A nanobody against a Bacteroidota HPt domain

The starting design was a nanobody modelled against a mostly helical patch of an HPt domain-containing protein from Bacteroidota. All structures and binding effects described here were computed, and none was measured.

Target: MIDRETFSMTYDNFDKEVVVEIIDIFIAEYADRMAAIKKAIDERNFDGLNKCSHSLKGVVANFYDDTTHHLARQLEMKGKEEVIDGAEEIFLDLKAAAGSLLEELKDLRVQYV

Starting design: QVQLVESGGGLVQPGGSLRLSCAASGFTIDVVPMSWVRQAPGEGFEWVSSIFPGGLTVDGDSAKGRFTTSRDDAKNTLYLQMSNLQPEDTGVYYCATGGPKKRGSGGTSWGQGTQVTVSS

The two are predicted to dock like this:
């Protein structure tokens, strides 16, 4: 869930077109990011899991969604520590949280067009 | 305490290049938007570019095709690589937390700036 107050305070300092661009890039990349993380888990590709999760964690920081950010960080650590146990369960939670984030961003975007 | 210190400015001929640095302390630069803003003598502030968490950059019109914004998270340092500099690029260059619209607002910090002069 987006911290709407923090989001608004941060992005009041930018032109609305900048905010729309950041949202649209996340929407466009979402499916590929989820697929890459899932593939890394399935293949036990720890370096890939670390890097893809780190990248998602970074991008999600733009939106002030602590739940999605924390889940991405947990998978990043799984990759760094080369521990696969629990990774699929965390991924399912991440997919649910990031899916909700995606829908919140589509709604929030309307305020910036 | 948040501090931003710009460096790397100087005198350069038209067509030349400079790399500006912004050393940050008191926070981690990869978790907030960061911006480059400039001010020509007697003018208002002009947004140059911003870099966002995750590495996305968005450039203002004056920067497109000539300037590249980047950061080094290990050094907690923001960079502006400027190329093909022209006299109209002359001014004081600032780095800032957040966006360009509200200097000194709650949650935003600006450095003291570094002078860039482009002259024959």
């Amino acid at each position: 869930m987006i911290d709407r107050e923090t989001f608004s305070m941060t992005y009041d300092n930018f032109d609305k077109e900048v905010v729309v661009e950041i949202i649209d890039i996340f929407i466009a990349e979402y499916a590929d990011r989820m697929a890459a993380i899932k593939k890394a888990i399935d293949e036990r590709n720890f370096d890939g899991l670390n890097k893809c999760s780190h990248s998602l964690k970074g991008v999600v920081a733009n939106f002030y969604d602590d739940t999605t950010h924390h889940l991405a960080r947990q998978l990043e650590m799984k990759g760094k520590e080369e521990v696969i146990d629990g990774a699929e369960e965390i991924f399912l939670d991440l997919k649910a949280a990031a899916g909700s984030l995606l829908e919140e961003l589509k709604d929030l975007r309307v305020q910036y067009v | 305490q948040v501090q931003l210190v710009e460096s790397g400015g100087g005198l350069v001929q038209p067509g030349g290049s400079l790399r500006l640095s912004c050393a940050a302390s008191g926070f981690t630069i990869d978790v907030v938007p960061m911006s480059w803003v400039r001010q020509a003598p007697g003018e208002g502030f002009e947004w140059v570019s911003s870099i966002f968490p995750g590495g996305l950059t968005v450039d203002g019109d004056s920067a497109k095709g000539r300037f590249t914004t980047s950061r080094d998270d290990a050094k907690n340092t923001l960079y502006l690589q400027m190329s093909n500099l022209q006299p109209e690029d002359t001014g004081v260059y600032y780095c800032a937390t957040g966006g360009p619209k509200k200097r000194g607002s709650g949650g935003t910090s600006w450095g003291q700036g570094t002078q860039v002069t482009v002259s024959s």

Numbering runs sequentially along each chain, without an antibody scheme. In the binder's CDR1, Pro33 rested on target Thr10 and Phe14. In CDR2, Phe52 lay among target Tyr11, Phe14, Val18 and Ile22, while binder Pro53, Leu56 and Val58 covered neighbouring helical surface. In CDR3, Pro100 and Lys101 met the target loop running from Asn13 to Asp15.

The first variant put arginine in place of Gly54, a CDR2 residue that grazed target Gly58 and Val59. Once it was introduced, the predicted interaction weakened greatly. No reliable pose emerged, perhaps because a long, charged side chain could not fit so close to the target helix.

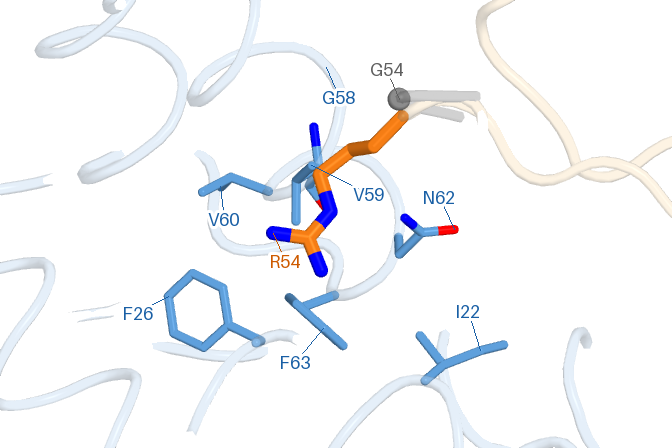
Arginine (orange) in place of binder Gly54 (gray), laid onto the earlier pose, with target residues including Gly58, Val59 and Asn62 in blue. Dashes in these pictures mark polar contacts in a single prediction; the text counts only contacts that most of the models share.

Leucine in place of Gly99 altered a CDR3 residue that brushed target Asn13 and Phe14. Predicted affinity went down. The leucine settled against Phe14, but the binder shifted: CDR2 gained contacts with target Gly58, Val59 and Asn62, while binder Pro33 and Phe52 left target Thr10 and Tyr11, respectively. The added bulk probably displaced the original fit.

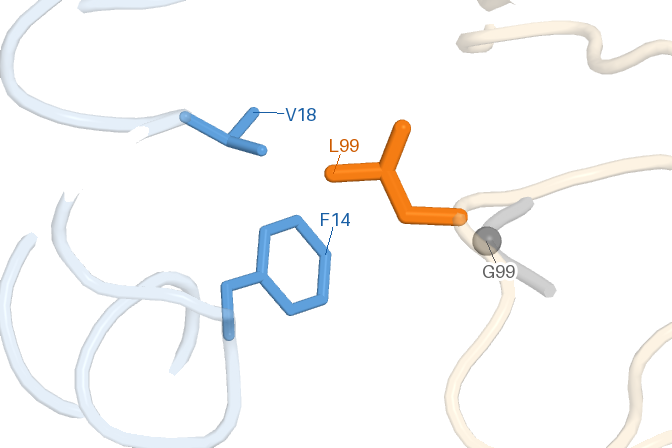
Leucine in place of binder Gly99 near target Phe14 and Val18, with the old binder laid onto the new pose.

Leucine was then tried in place of binder Gly54, beside target Gly58 and Val59. Compared with the starting design, it produced much looser predicted binding. The binder could not be placed with confidence, which suggested that arginine's charge had not been the only difficulty.

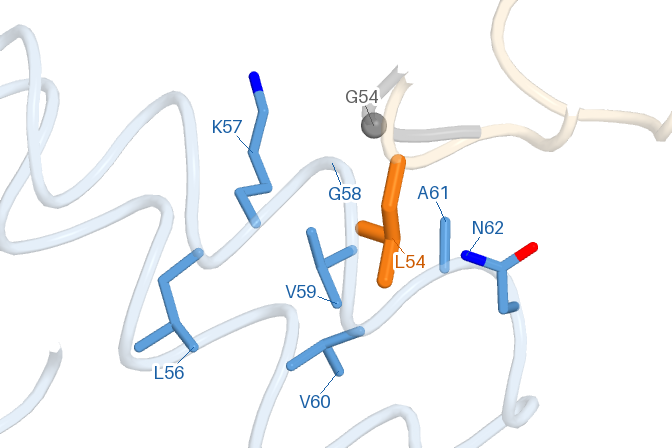
Leucine in place of binder Gly54, laid onto the earlier pose beside target Gly58, Val59 and Asn62.

Another variant had arginine in place of binder Lys101. The lysine lay along target Asn13, Phe14 and Asp15, with a backbone-to-backbone hydrogen bond to Asn13 and a salt bridge to Asp15. The predicted effect was that binding got neither appreciably stronger nor weaker. Arginine kept the salt bridge but lost the hydrogen bond and the Phe14 contact. Either positive side chain appeared to suit Asp15, and lysine was retained.

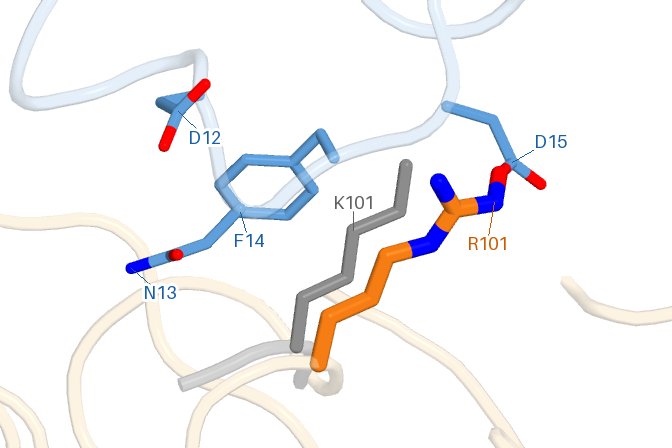
Arginine in place of binder Lys101, with target Asn13, Phe14 and Asp15.

Tryptophan in place of Ser35 enlarged a CDR1 residue that only just reached target Phe14. With this substitution, the modelled interaction weakened sharply. There was no dependable pose, and the large ring may have lacked room.

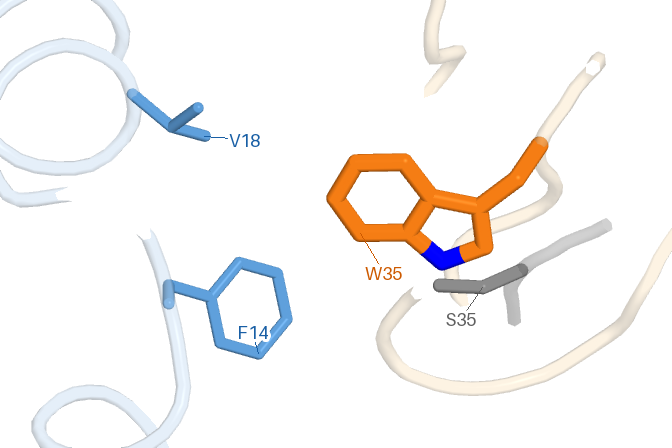
Tryptophan in place of binder Ser35, with target Phe14 and Val18.

Isoleucine in place of binder Gly54 added a branched side chain near target Gly58 and Val59. Predicted affinity fell. The isoleucine reached target Ile25, Phe26 and Val59 in a shifted pose, where binder Asp30 and Val31 formed hydrogen bonds to target His54 and Asn62. However, binder Pro53 lost its backbone hydrogen bond to Asn62, and Pro33 and Phe52 parted from target Thr10 and Tyr11. The new contacts apparently did not repay the displacement.

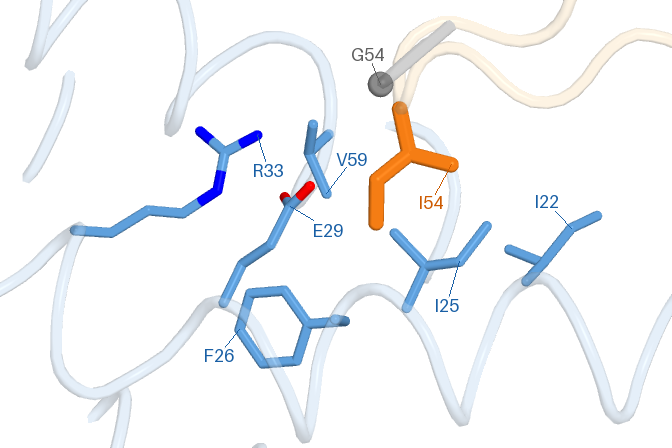
Isoleucine in place of binder Gly54 near target Ile25, Phe26 and Val59, with the old binder laid onto the new pose.

Serine in place of Lys102 shortened a CDR3 residue that had little contact with target Asn13. Relative to the starting design, it produced tighter predicted binding. Serine sat against Asn13, where a small polar group probably fitted more easily than a long, flexible lysine. This variant became the working design.

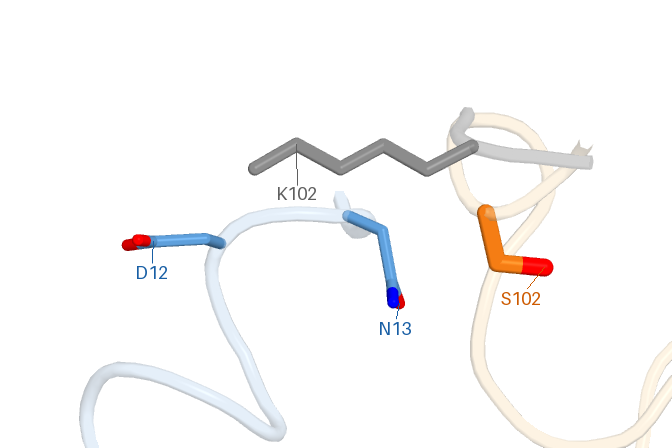
Serine in place of binder Lys102, with target Asp12 and Asn13.

Next came leucine in place of binder Val58, which in the working design touched target Val18 and Glu21. The expected effect was that binding got stronger. Leucine met Glu21 and Ile22, although both it and binder Phe52 gave up Val18. Its extra reach plausibly improved hydrophobic packing along this helix, and it was carried forward with Ser102.

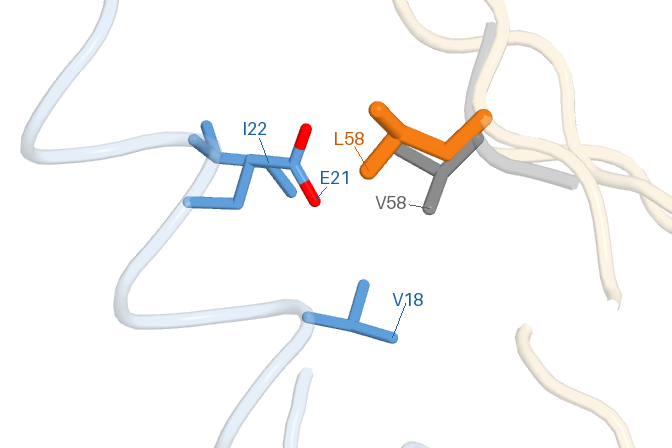
Leucine in place of binder Val58, with target Val18, Glu21 and Ile22.

Asparagine in place of binder Gly54 brought a polar group to the faint contact with target Gly58 and Val59. Once it was introduced, the computed interaction weakened greatly. Asparagine pressed against both residues and hydrogen-bonded to target Asn62, but binder Pro53 lost its packing and backbone bond there. Since charged, hydrophobic and polar replacements had all fared worse, this position probably depended on glycine's small size or backbone freedom.

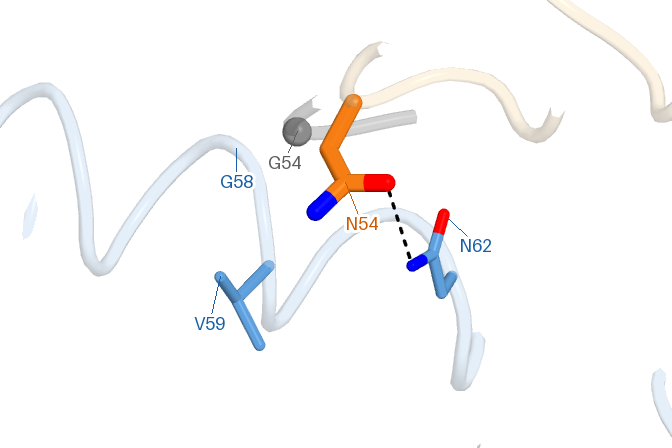
Asparagine in place of binder Gly54, with target Gly58, Val59 and Asn62.

Leucine in place of binder Gly99 was tried again, now that the glycine's backbone formed a hydrogen bond to target Asn13. Predicted affinity dropped steeply. No trustworthy pose was found; as before, CDR3 seemed to have little room for a side chain here.

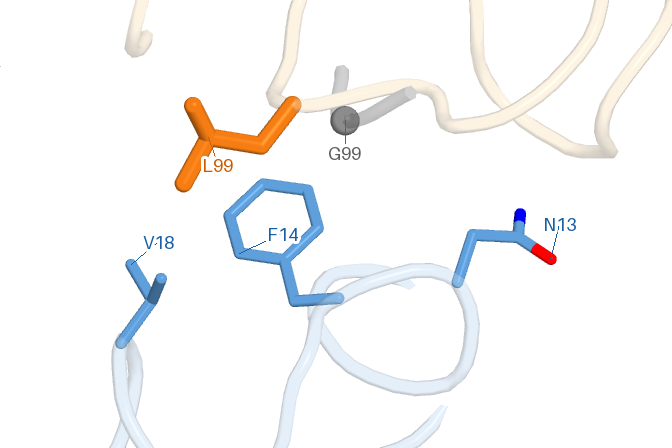
Leucine in place of binder Gly99, with target Asn13, Phe14 and Val18.

Arginine in place of binder Ser35 set a long, charged side chain at the edge of target Phe14. Against the working design, it produced far looser modelled binding. The pose was uncertain, but crowding and burial of a charge were both plausible costs.

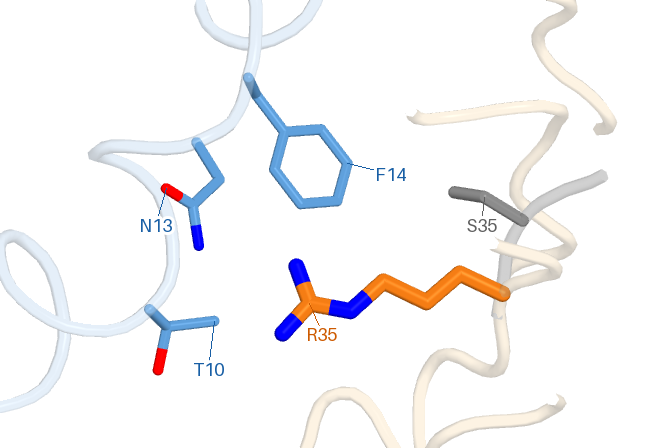
Arginine in place of binder Ser35, with target Thr10, Asn13 and Phe14.

Valine in place of binder Ser35 was a smaller change at the same glancing contact with target Phe14. The predicted effect was that binding got much weaker. Valine leaned on Phe14, while binder Gly99 lost its hydrogen bond to target Asn13. Even modest bulk, or removal of the serine hydroxyl, may have disturbed CDR3.

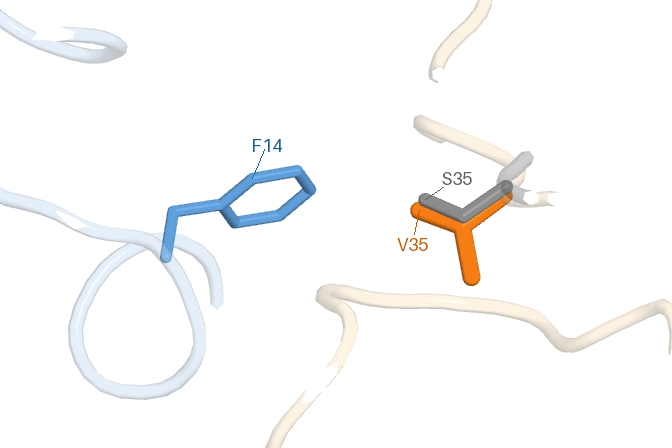
Valine in place of binder Ser35, with target Phe14.

Phenylalanine in place of binder Leu58 put a ring where leucine met target Glu21 and Ile22. With it, the predicted interaction weakened. The ring kept those contacts, and both it and binder Phe52 reached target Val18, but the bond from binder Gly99 to target Asn13 disappeared. More packing on the helix seemed to come at the expense of the fit at the loop.

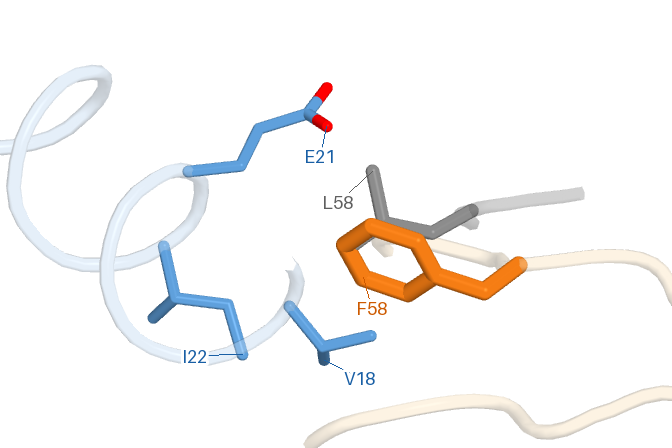
Phenylalanine in place of binder Leu58, with target Val18, Glu21 and Ile22.

Leucine in place of Pro53 changed the CDR2 residue that rested on target Asn62 and hydrogen-bonded to it through the backbone. Predicted affinity went up. Leucine preserved the bond and moved its packing to target Ala61, whose methyl group probably suited an aliphatic partner. The substitution joined the working design.

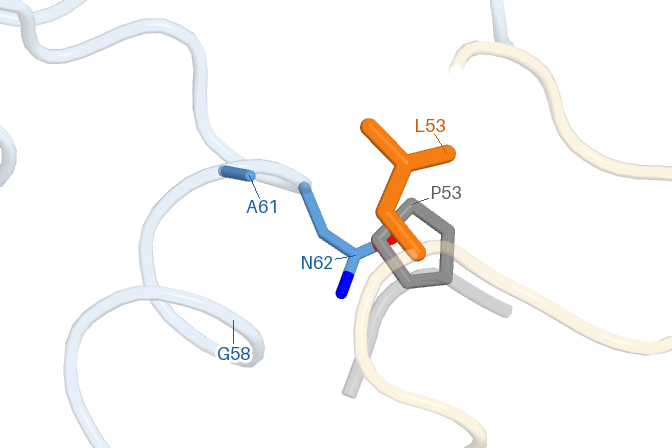
Leucine in place of binder Pro53, with target Gly58, Ala61 and Asn62.

Tyrosine was tried in place of binder Ser35, which still only skimmed target Phe14. Compared with the working design, it produced much looser predicted binding. Tyrosine contacted Phe14 and hydrogen-bonded to target Asn13, but binder Gly99 and Lys101 lost their backbone bonds to Asn13, and binder Pro100 left Phe14. The ring appeared to compete with CDR3 for the same loop.

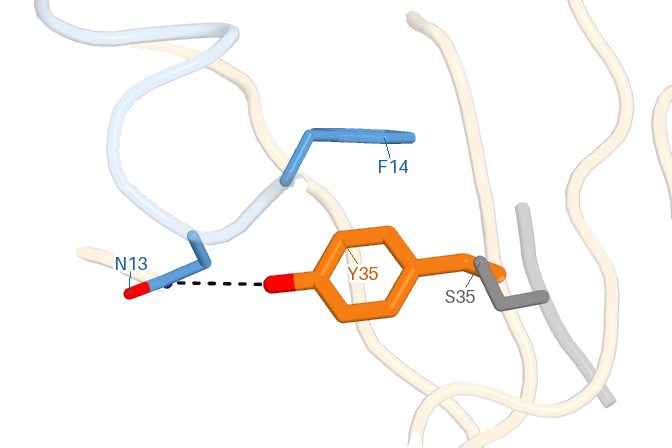
Tyrosine in place of binder Ser35, with target Asn13 and Phe14.

Tyrosine in place of binder Leu53 enlarged the residue that touched target Ala61 and bonded to Asn62. The expected effect was that binding got weaker. Tyrosine kept both interactions and spread onto target Asn62 and Tyr64, but binder Leu56 lost target Ile25. Accommodating the ring may have loosened packing elsewhere in CDR2.

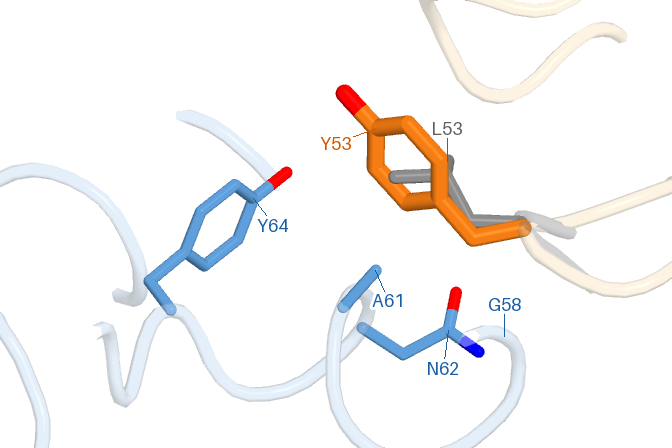
Tyrosine in place of binder Leu53, with target Ala61, Asn62 and Tyr64.

The best design overall carried leucine in place of Pro53, leucine in place of Val58 and serine in place of Lys102. Its predicted binding was far better than that of the starting design, and its interface was modelled with confidence.

Final design: QVQLVESGGGLVQPGGSLRLSCAASGFTIDVVPMSWVRQAPGEGFEWVSSIFLGGLTLDGDSAKGRFTTSRDDAKNTLYLQMSNLQPEDTGVYYCATGGPKSRGSGGTSWGQGTQVTVSS

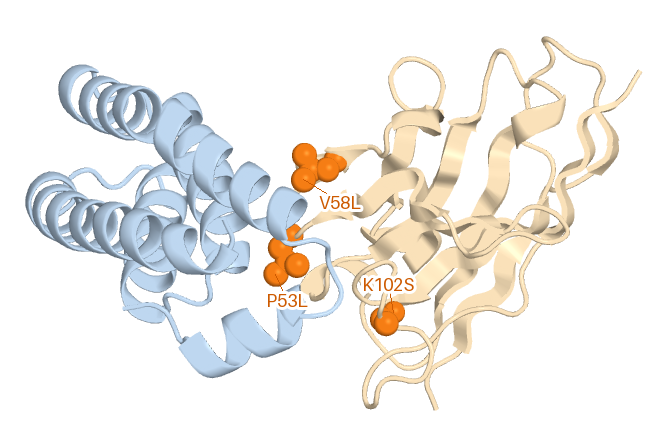
The whole final complex, with the target pale blue, the binder pale orange and the substituted side chains as orange spheres.

On the target's helices, the predictions favored hydrophobic cover. Binder Phe52 spanned target Tyr11, Phe14 and Ile22, supported by Pro33 on target Thr10 and Phe14, Leu56 on target Ile22 and Ile25, and framework Trp47 on target Val18, although none of these binder residues was varied. Leucine was preferred at binder positions 53 and 58 over both the smaller originals and the aromatic rings tried, with the backbone bond from position 53 to target Asn62 intact.

At the target's loop, the predictions favored a closely fitting CDR3: backbone bonds from Gly99 and Lys101 to target Asn13, Pro100 against target Phe14, a positive charge at position 101 for target Asp15, and a small serine at 102. They argued against enlarging binder Ser35, Gly54 or Gly99, where sparse contact did not seem to mean spare room, and against gaining contacts at the cost of the existing pose or its backbone hydrogen bonds.